A binder at this site must cover a chemically mixed surface, where exposed hydrophobic side chains lie among polar groups, positive charges and loop backbone. It has to bury the nonpolar patches without leaving polar atoms short of partners. The target is a translation elongation factor EFTu-like domain-containing protein from Candidatus Kerfeldbacteria, and the binder is a helical minibinder of 79 residues.

Target sequence: MGIQGGNLEDFRGKVIKVFNHIRCVGIEVKKGTLNKGDILMFVKDGSLSLRNPKVYKYTQRIDSIEIDHQPVDKVEKRQRCGVKINIPIPGTLPPNGAVVTRVPAG

Starting binder: SYYSEFGGPDDELNQRVEDLINAVSFYLQQEGETPLLQRLAAIGRGDKELYKKFRAIVKENKKKSDEEIVDLMIAYLAQ

All structures and effects described here come from computation, not experiment. Each step mutates the running best, initially the starting binder, and is compared with it.

## Step 1: Phe26→Glu

Binder Phe26, in helix 1, rests against target Leu48, Lys54, Tyr56 and Thr92. With glutamate, predicted binding is greatly reduced. Glu26 hydrogen bonds to target Ser47 and the backbone of Leu48 and Ser49, but leaves Lys54 and Tyr56. The new bonds probably cannot repay the cost of burying a charge.

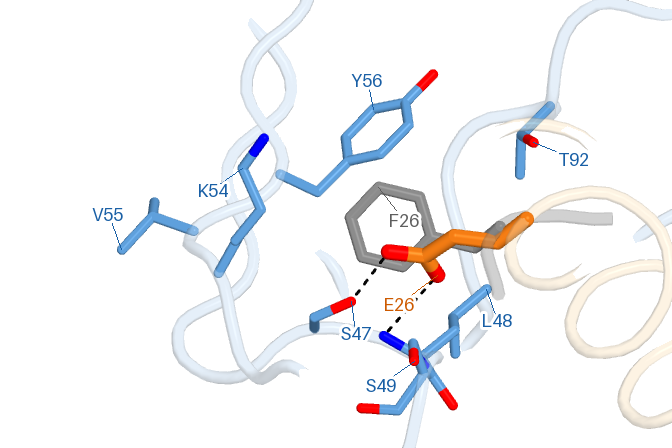
Phe26→Glu near target Leu48, Ser49 and Thr92, with the old side chain gray, the new one orange and the target blue. Each close-up shows one of several predicted models, with close polar atoms joined by dashes; the text counts only contacts that most of the models share.

## Step 2: Ile43→Thr

Ile43, in the binder's helix 2, leans on target Asn20. Threonine leaves predicted binding essentially unchanged, so the starting binder stays. Thr43 has no stable target contact, but its compact, β-branched shape resembles isoleucine's and may be an adequate substitute.

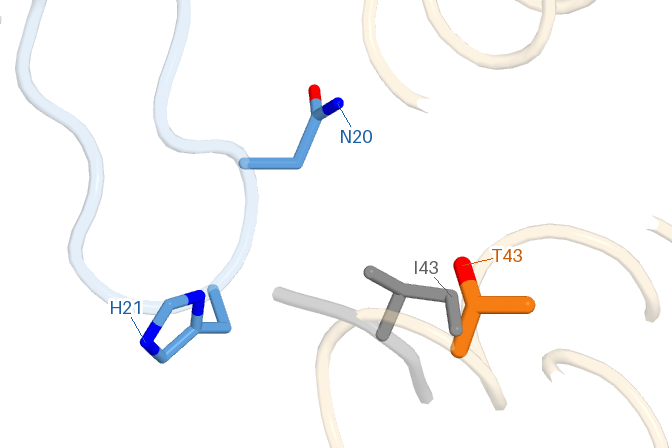
Ile43→Thr beside target Asn20 and His21.

## Step 3: Phe6→Leu and Arg45→Trp

Phe6, in the binder's N-terminal loop, lies against target Lys17 and Phe19, while Arg45 in helix 2 grazes target Ile89. Predicted binding is about the same, and neither mutation is kept. Leu6 retains only Lys17, and Trp45 finds no steady partner. Neither original side chain seems essential, although opposing effects could cancel.

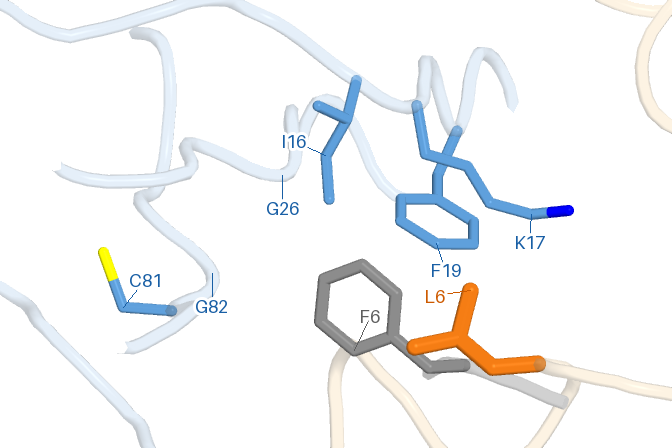
Phe6→Leu near target Lys17 and Phe19.

## Step 4: Phe26→Leu

Leucine replaces the binder ring that contacts target Leu48, Lys54, Tyr56 and Thr92. Predicted binding is improved, and this variant becomes the running best. Leu26 itself touches only Thr92, but binder Asn22 gains target Val18, and the backbone of binder Ser25 bonds to Thr92. A smaller side chain that remains nonpolar may let helix 1 seat better.

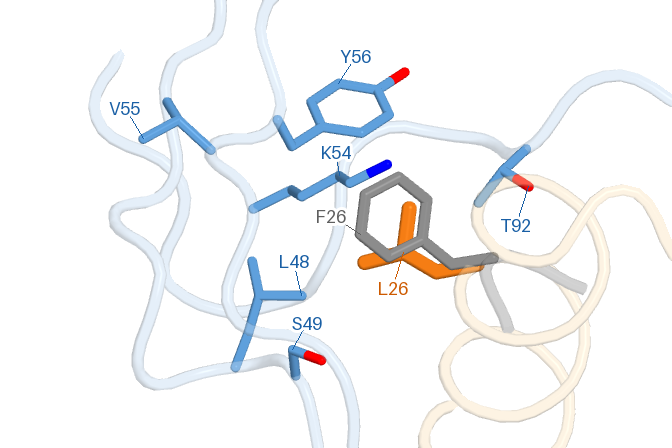
Phe26→Leu among target Leu48, Lys54, Tyr56 and Thr92.

## Step 5: Glu67→Trp

Binder Glu67, in helix 4, touches target Leu50. Tryptophan makes no appreciable difference to predicted binding and is not retained. It lies against target Arg51 instead, apparently trading one peripheral contact for another.

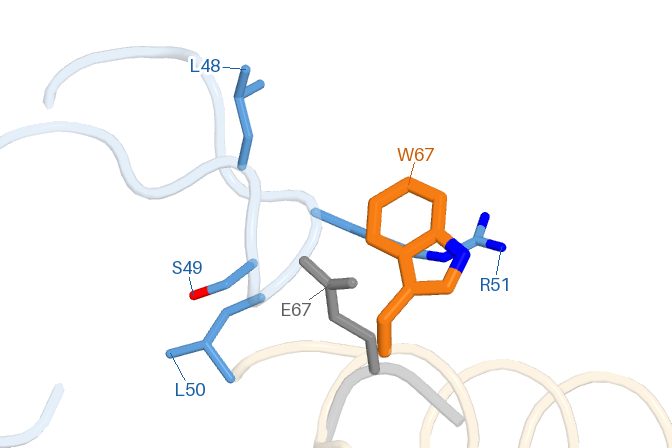
Glu67→Trp beside target Leu50 and Arg51.

## Step 6: Leu37→His and Tyr51→Lys

Leu37, in binder helix 2, sits on target Pro90; Tyr51, in helix 3, has no lasting target contact. Together, the mutations greatly reduce predicted binding. His37 stays on Pro90 and bonds to its backbone, Lys51 remains off the interface, and binder Glu18 and Ile21 lose packing on target Phe19 and Asn20. Either added polarity against the proline or a disturbed binder fold could be responsible.

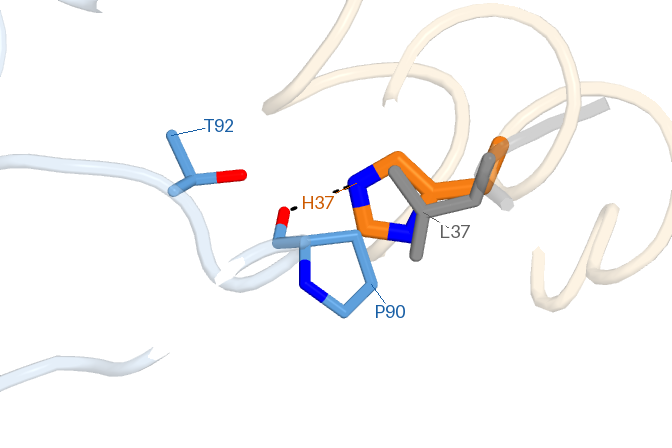
Leu37→His near target Pro90 and Thr92.

## Step 7: Asn22→Ser

From helix 1, binder Asn22 contacts target Val18 and Pro95 and hydrogen bonds to the backbone of Leu93. Predicted binding falls sharply with serine. Ser22 bonds to target Asn20 instead, and is probably too short to bridge the Val18 strand and the Leu93 loop.

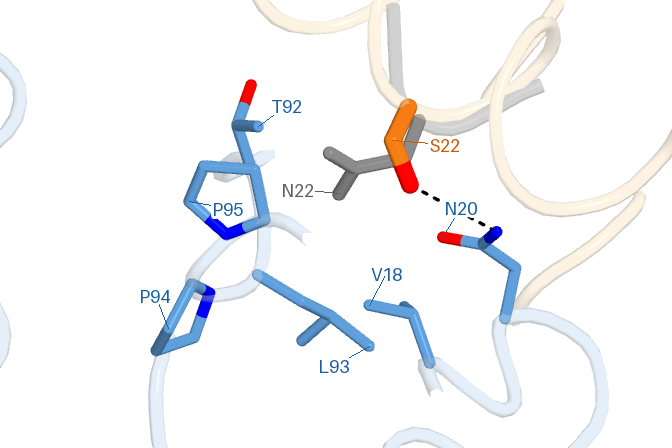
Asn22→Ser near target Val18, Asn20, Leu93 and Pro95.

## Step 8: Gln38→Met

Gln38, in binder helix 2, only brushes target Pro90. Predicted binding is effectively unchanged by methionine, which is not kept. Met38 does settle on the proline, but this edge contact seems to add little.

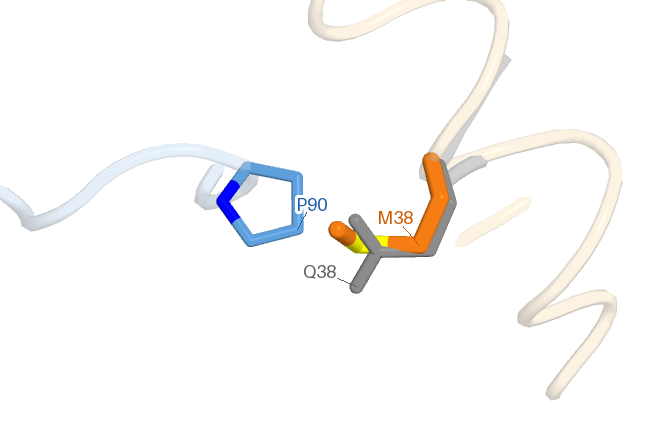
Gln38→Met beside target Pro90.

## Step 9: Glu18→Ser and Ile43→Asn

Binder Glu18, in helix 1, lies along target Val18 and Phe19 and hydrogen bonds to Asn20 and His21; binder Ile43 also touches Asn20. Predicted binding is greatly reduced, and no reliable bound arrangement emerges. Serine probably lacks the reach to maintain the glutamate's network, but the pair does not reveal each mutation's share.

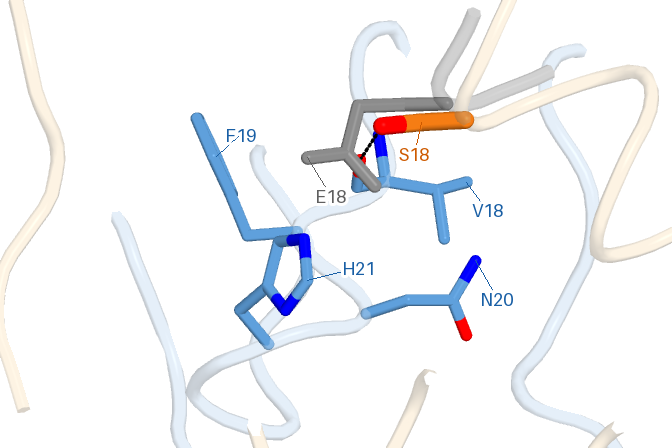
Glu18→Ser near target Val18, Phe19, Asn20 and His21.

## Step 10: Glu31→Asp

Binder Glu31, at the end of helix 1, has no persistent target contact. Shortening it to aspartate leaves predicted binding much as it was, and the running best stands. Asp31 also lacks a partner and keeps the same charge, which likely explains the tolerance.

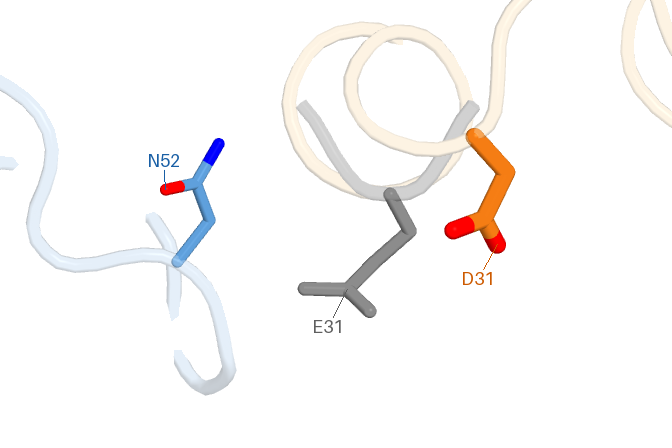
Glu31→Asp near target Asn52.

## Step 11: Ser25→Gly

Ser25, in binder helix 1, nestles against target Thr92 and hydrogen bonds to it through both side chain and backbone. With glycine, predicted binding drops steeply. Gly25 scarcely reaches target Gly91 and Thr92, and binder Asp19 loses target Asn96. The missing hydroxyl probably matters, and glycine may also loosen the helix.

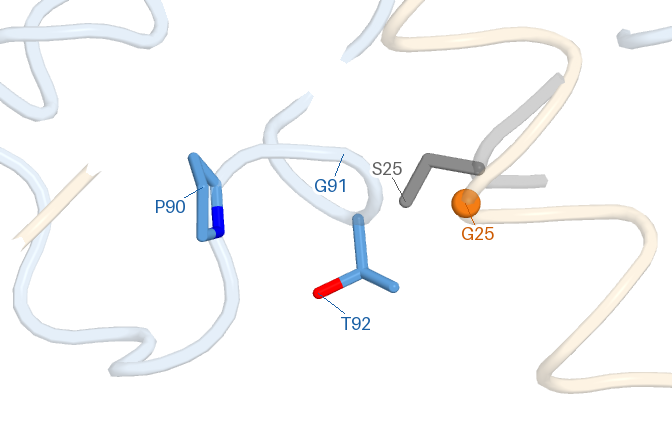
Ser25→Gly beside target Pro90, Gly91 and Thr92.

## Step 12: Ile43→Tyr

Tyrosine replaces the binder isoleucine that rests on target Asn20. The result is a large reduction in predicted binding. Tyr43 still touches Asn20, but binder Ile21 no longer does, and binder Glu18 loses target Phe19. The ring may crowd its neighbors away from the target.

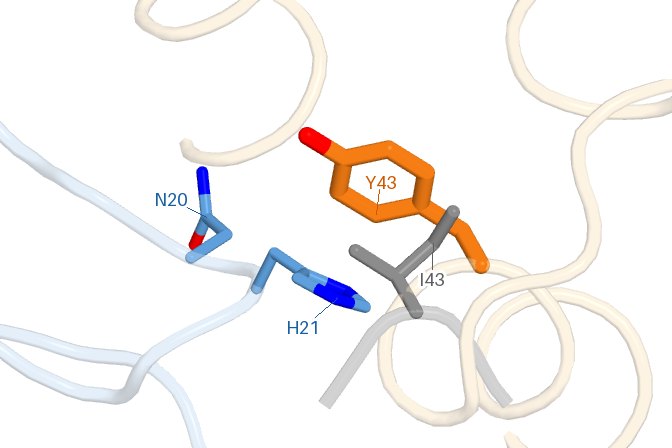
Ile43→Tyr beside target Asn20 and His21.

## Step 13: Val70→Phe

Binder Val70, in helix 4, contacts target Leu50. Phenylalanine improves predicted binding and joins Leu26 in the running best. Phe70 keeps Leu50 and extends to target Arg51, plausibly because a broad ring can cover both the leucine and part of the arginine.

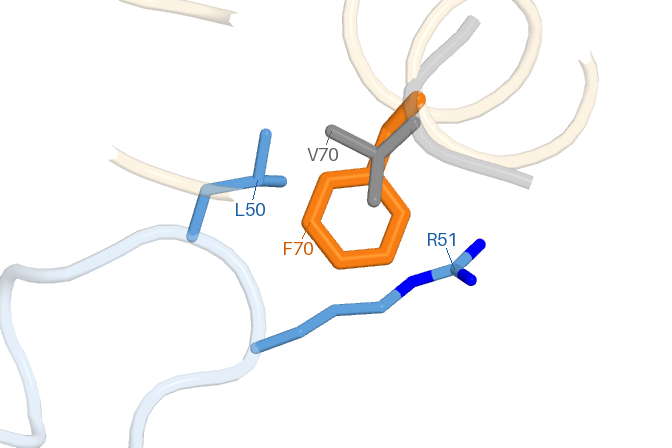
Val70→Phe beside target Leu50 and Arg51.

## Step 14: Ile43→Arg

In the running best, binder Ile43 touches both Asn20 and His21 of the target. Predicted binding is greatly reduced by arginine, and the binder cannot be placed with confidence. No contacts can be read, but a long, charged side chain may not fit this space.

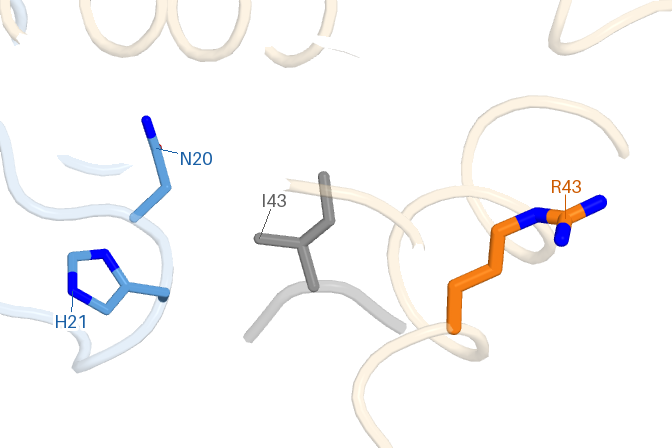
Ile43→Arg near target Asn20 and His21, with the variant superimposed on the earlier design's pose.

## Step 15: Leu26→His and Tyr27→Met

These neighbors in binder helix 1 contact target Thr92 and Arg51, respectively. The pair plainly reduces predicted binding. His26 lies against target Tyr56 and bonds to Thr92 through its backbone, while Met27 lets go of Arg51. Greater polarity at position 26, the lost aromatic contact, or both may be the cause.

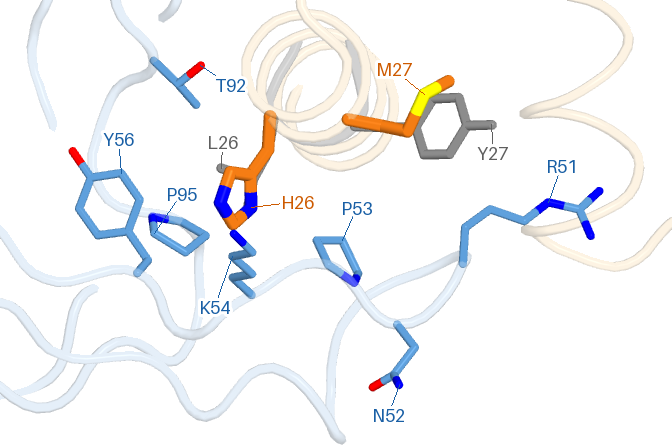
Leu26→His and Tyr27→Met near target Arg51, Tyr56 and Thr92.

## Step 16: Glu18→Asp and Gly44→Val

Binder Glu18 engages the target from Val18 to His21, while Gly44, in helix 2, skims target Asn20, His21, Arg23 and Ile89. Predicted binding is reduced by a wide margin. Asp18 loses the hydrogen bonds and hardly reaches Val18. Val44 presses on Asn20, Arg23 and Ile89, as binder Ile21 and Ile43 leave Asn20. The shorter acid, the added bulk, or both could displace the binder.

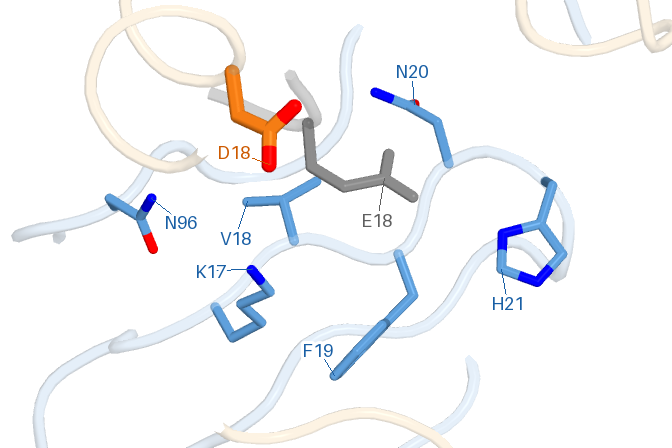
Glu18→Asp near target Val18, Phe19, Asn20 and His21.

## Step 17: Tyr27→His and Phe70→Ile

Binder Tyr27 and Phe70 both lie against target Arg51, and Phe70 also covers Leu50. Predicted binding is roughly unchanged, so neither mutation carries forward. His27 keeps Arg51 and adds hydrogen bonds to its backbone and to target Asn52, while Ile70 gives up Leu50. Binder Tyr2 also gains target Phe19 and Gly82. Gains and losses may balance.

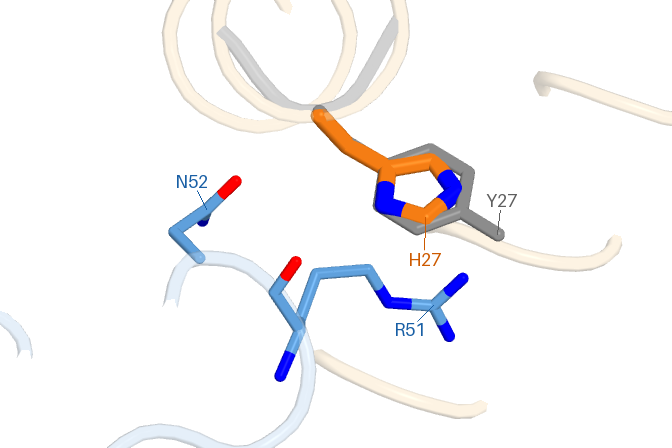
Tyr27→His beside target Arg51 and Asn52.

## Step 18: Ile43→Asn

Here asparagine alone replaces the binder isoleucine that contacts target Asn20 and His21. Predicted binding is greatly reduced. Asn43 holds no steady contact, and binder Glu18 loses its packing on target Val18 and Phe19. This mutation could therefore account for step 9 by itself. Since similarly sized, polar threonine is tolerated in the starting binder, β-branched shape may matter more here than hydrophobicity.

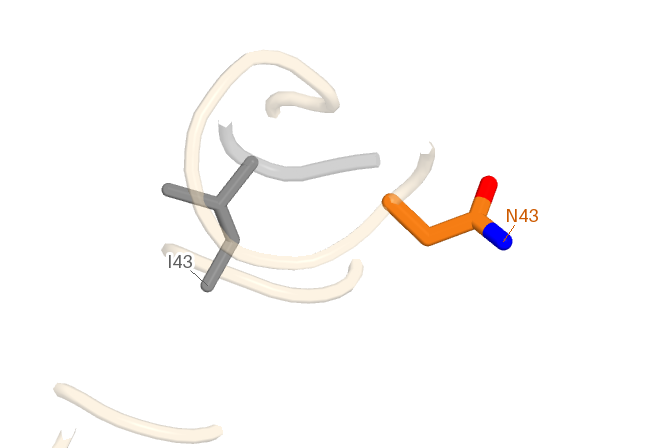
Ile43→Asn, with the old binder superimposed on the new pose and no target residue near enough to be drawn.

## Step 19: Phe6→Ala and Asp19→Asn

Binder Phe6 now contacts target Ile16, Lys17, Gly26 and Arg80, and Asp19, in helix 1, touches and hydrogen bonds to target Asn96. Predicted binding is improved, and both mutations enter the running best. Ala6 merely grazes target Asp68, and Asn19 stays on Asn96 without the hydrogen bond. Meanwhile, binder Tyr2 gains backbone partners at target Ser64 and Gly82. Removing the ring may let the N-terminal loop settle along the target's strands, but neither mutation can be credited alone.

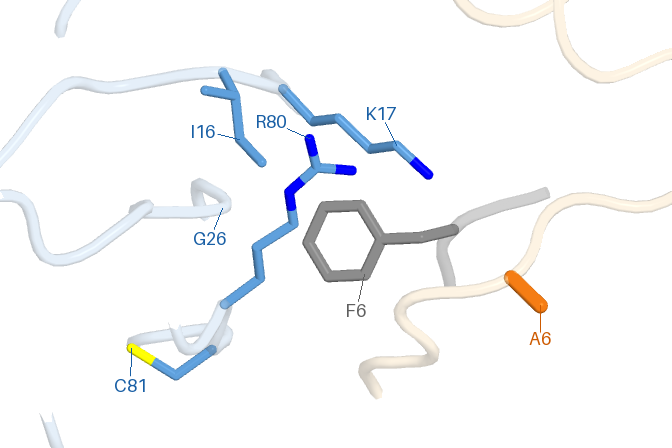
Phe6→Ala near target Ile16, Lys17, Gly26 and Arg80.

## The overall best design

The best design carries Phe6→Ala, Asp19→Asn, Phe26→Leu and Val70→Phe. Its predicted binding is greatly improved over the start, and its interface is modelled with confidence.

Final binder: SYYSEAGGPDDELNQRVENLINAVSLYLQQEGETPLLQRLAAIGRGDKELYKKFRAIVKENKKKSDEEIFDLMIAYLAQ

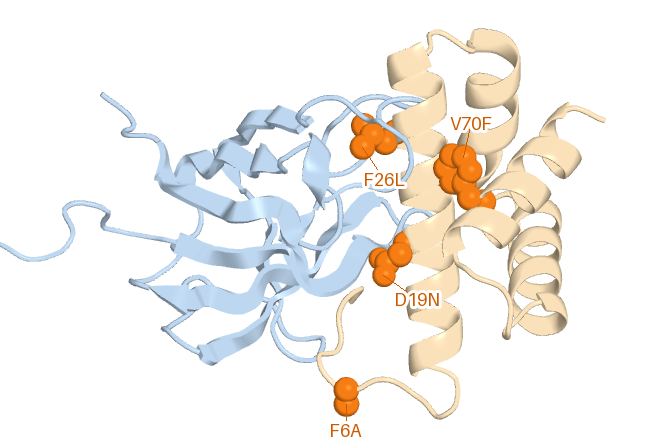
The final complex, with the target pale blue, the binder pale orange and side chains that differ from the start as orange spheres.

## What the target wants from a binder

The predictions favor an interface centered on binder helix 1, with polar side chains matched to the distances they span. Asn22 reaches the backbone of target Leu93, and Ser25 supplies a hydroxyl to target Thr92; shortening either is costly. Glu18 bonds to target Asn20 and His21 and appears worth keeping, although it is only ever changed alongside another residue.

Around these, the predictions favor nonpolar side chains of suitable size: leucine at binder position 26 against target Thr92 and Tyr56, and phenylalanine at 70 over target Leu50 and Arg51. Position 43, beside target Asn20, suits a compact, β-branched residue. On evidence from paired mutations only, leucine at 37, glycine at 44 and a ring at 27 are the cautious choices.

In the final model, binder Tyr2 and Tyr3 lie on the strands around target Glu66 and Gly82, an arrangement seen with Ala6 and Asn19 together. Binder Asp11 and Asp71 form salt bridges with target Lys17 and Arg51. None of these tyrosines or aspartates is tested by mutation.

The predictions argue against glutamate at binder position 26, serine at 22, glycine at 25, and tyrosine, arginine or asparagine at 43. The mutations tried at peripheral positions 31, 38 and 67 bring no clear predicted gain.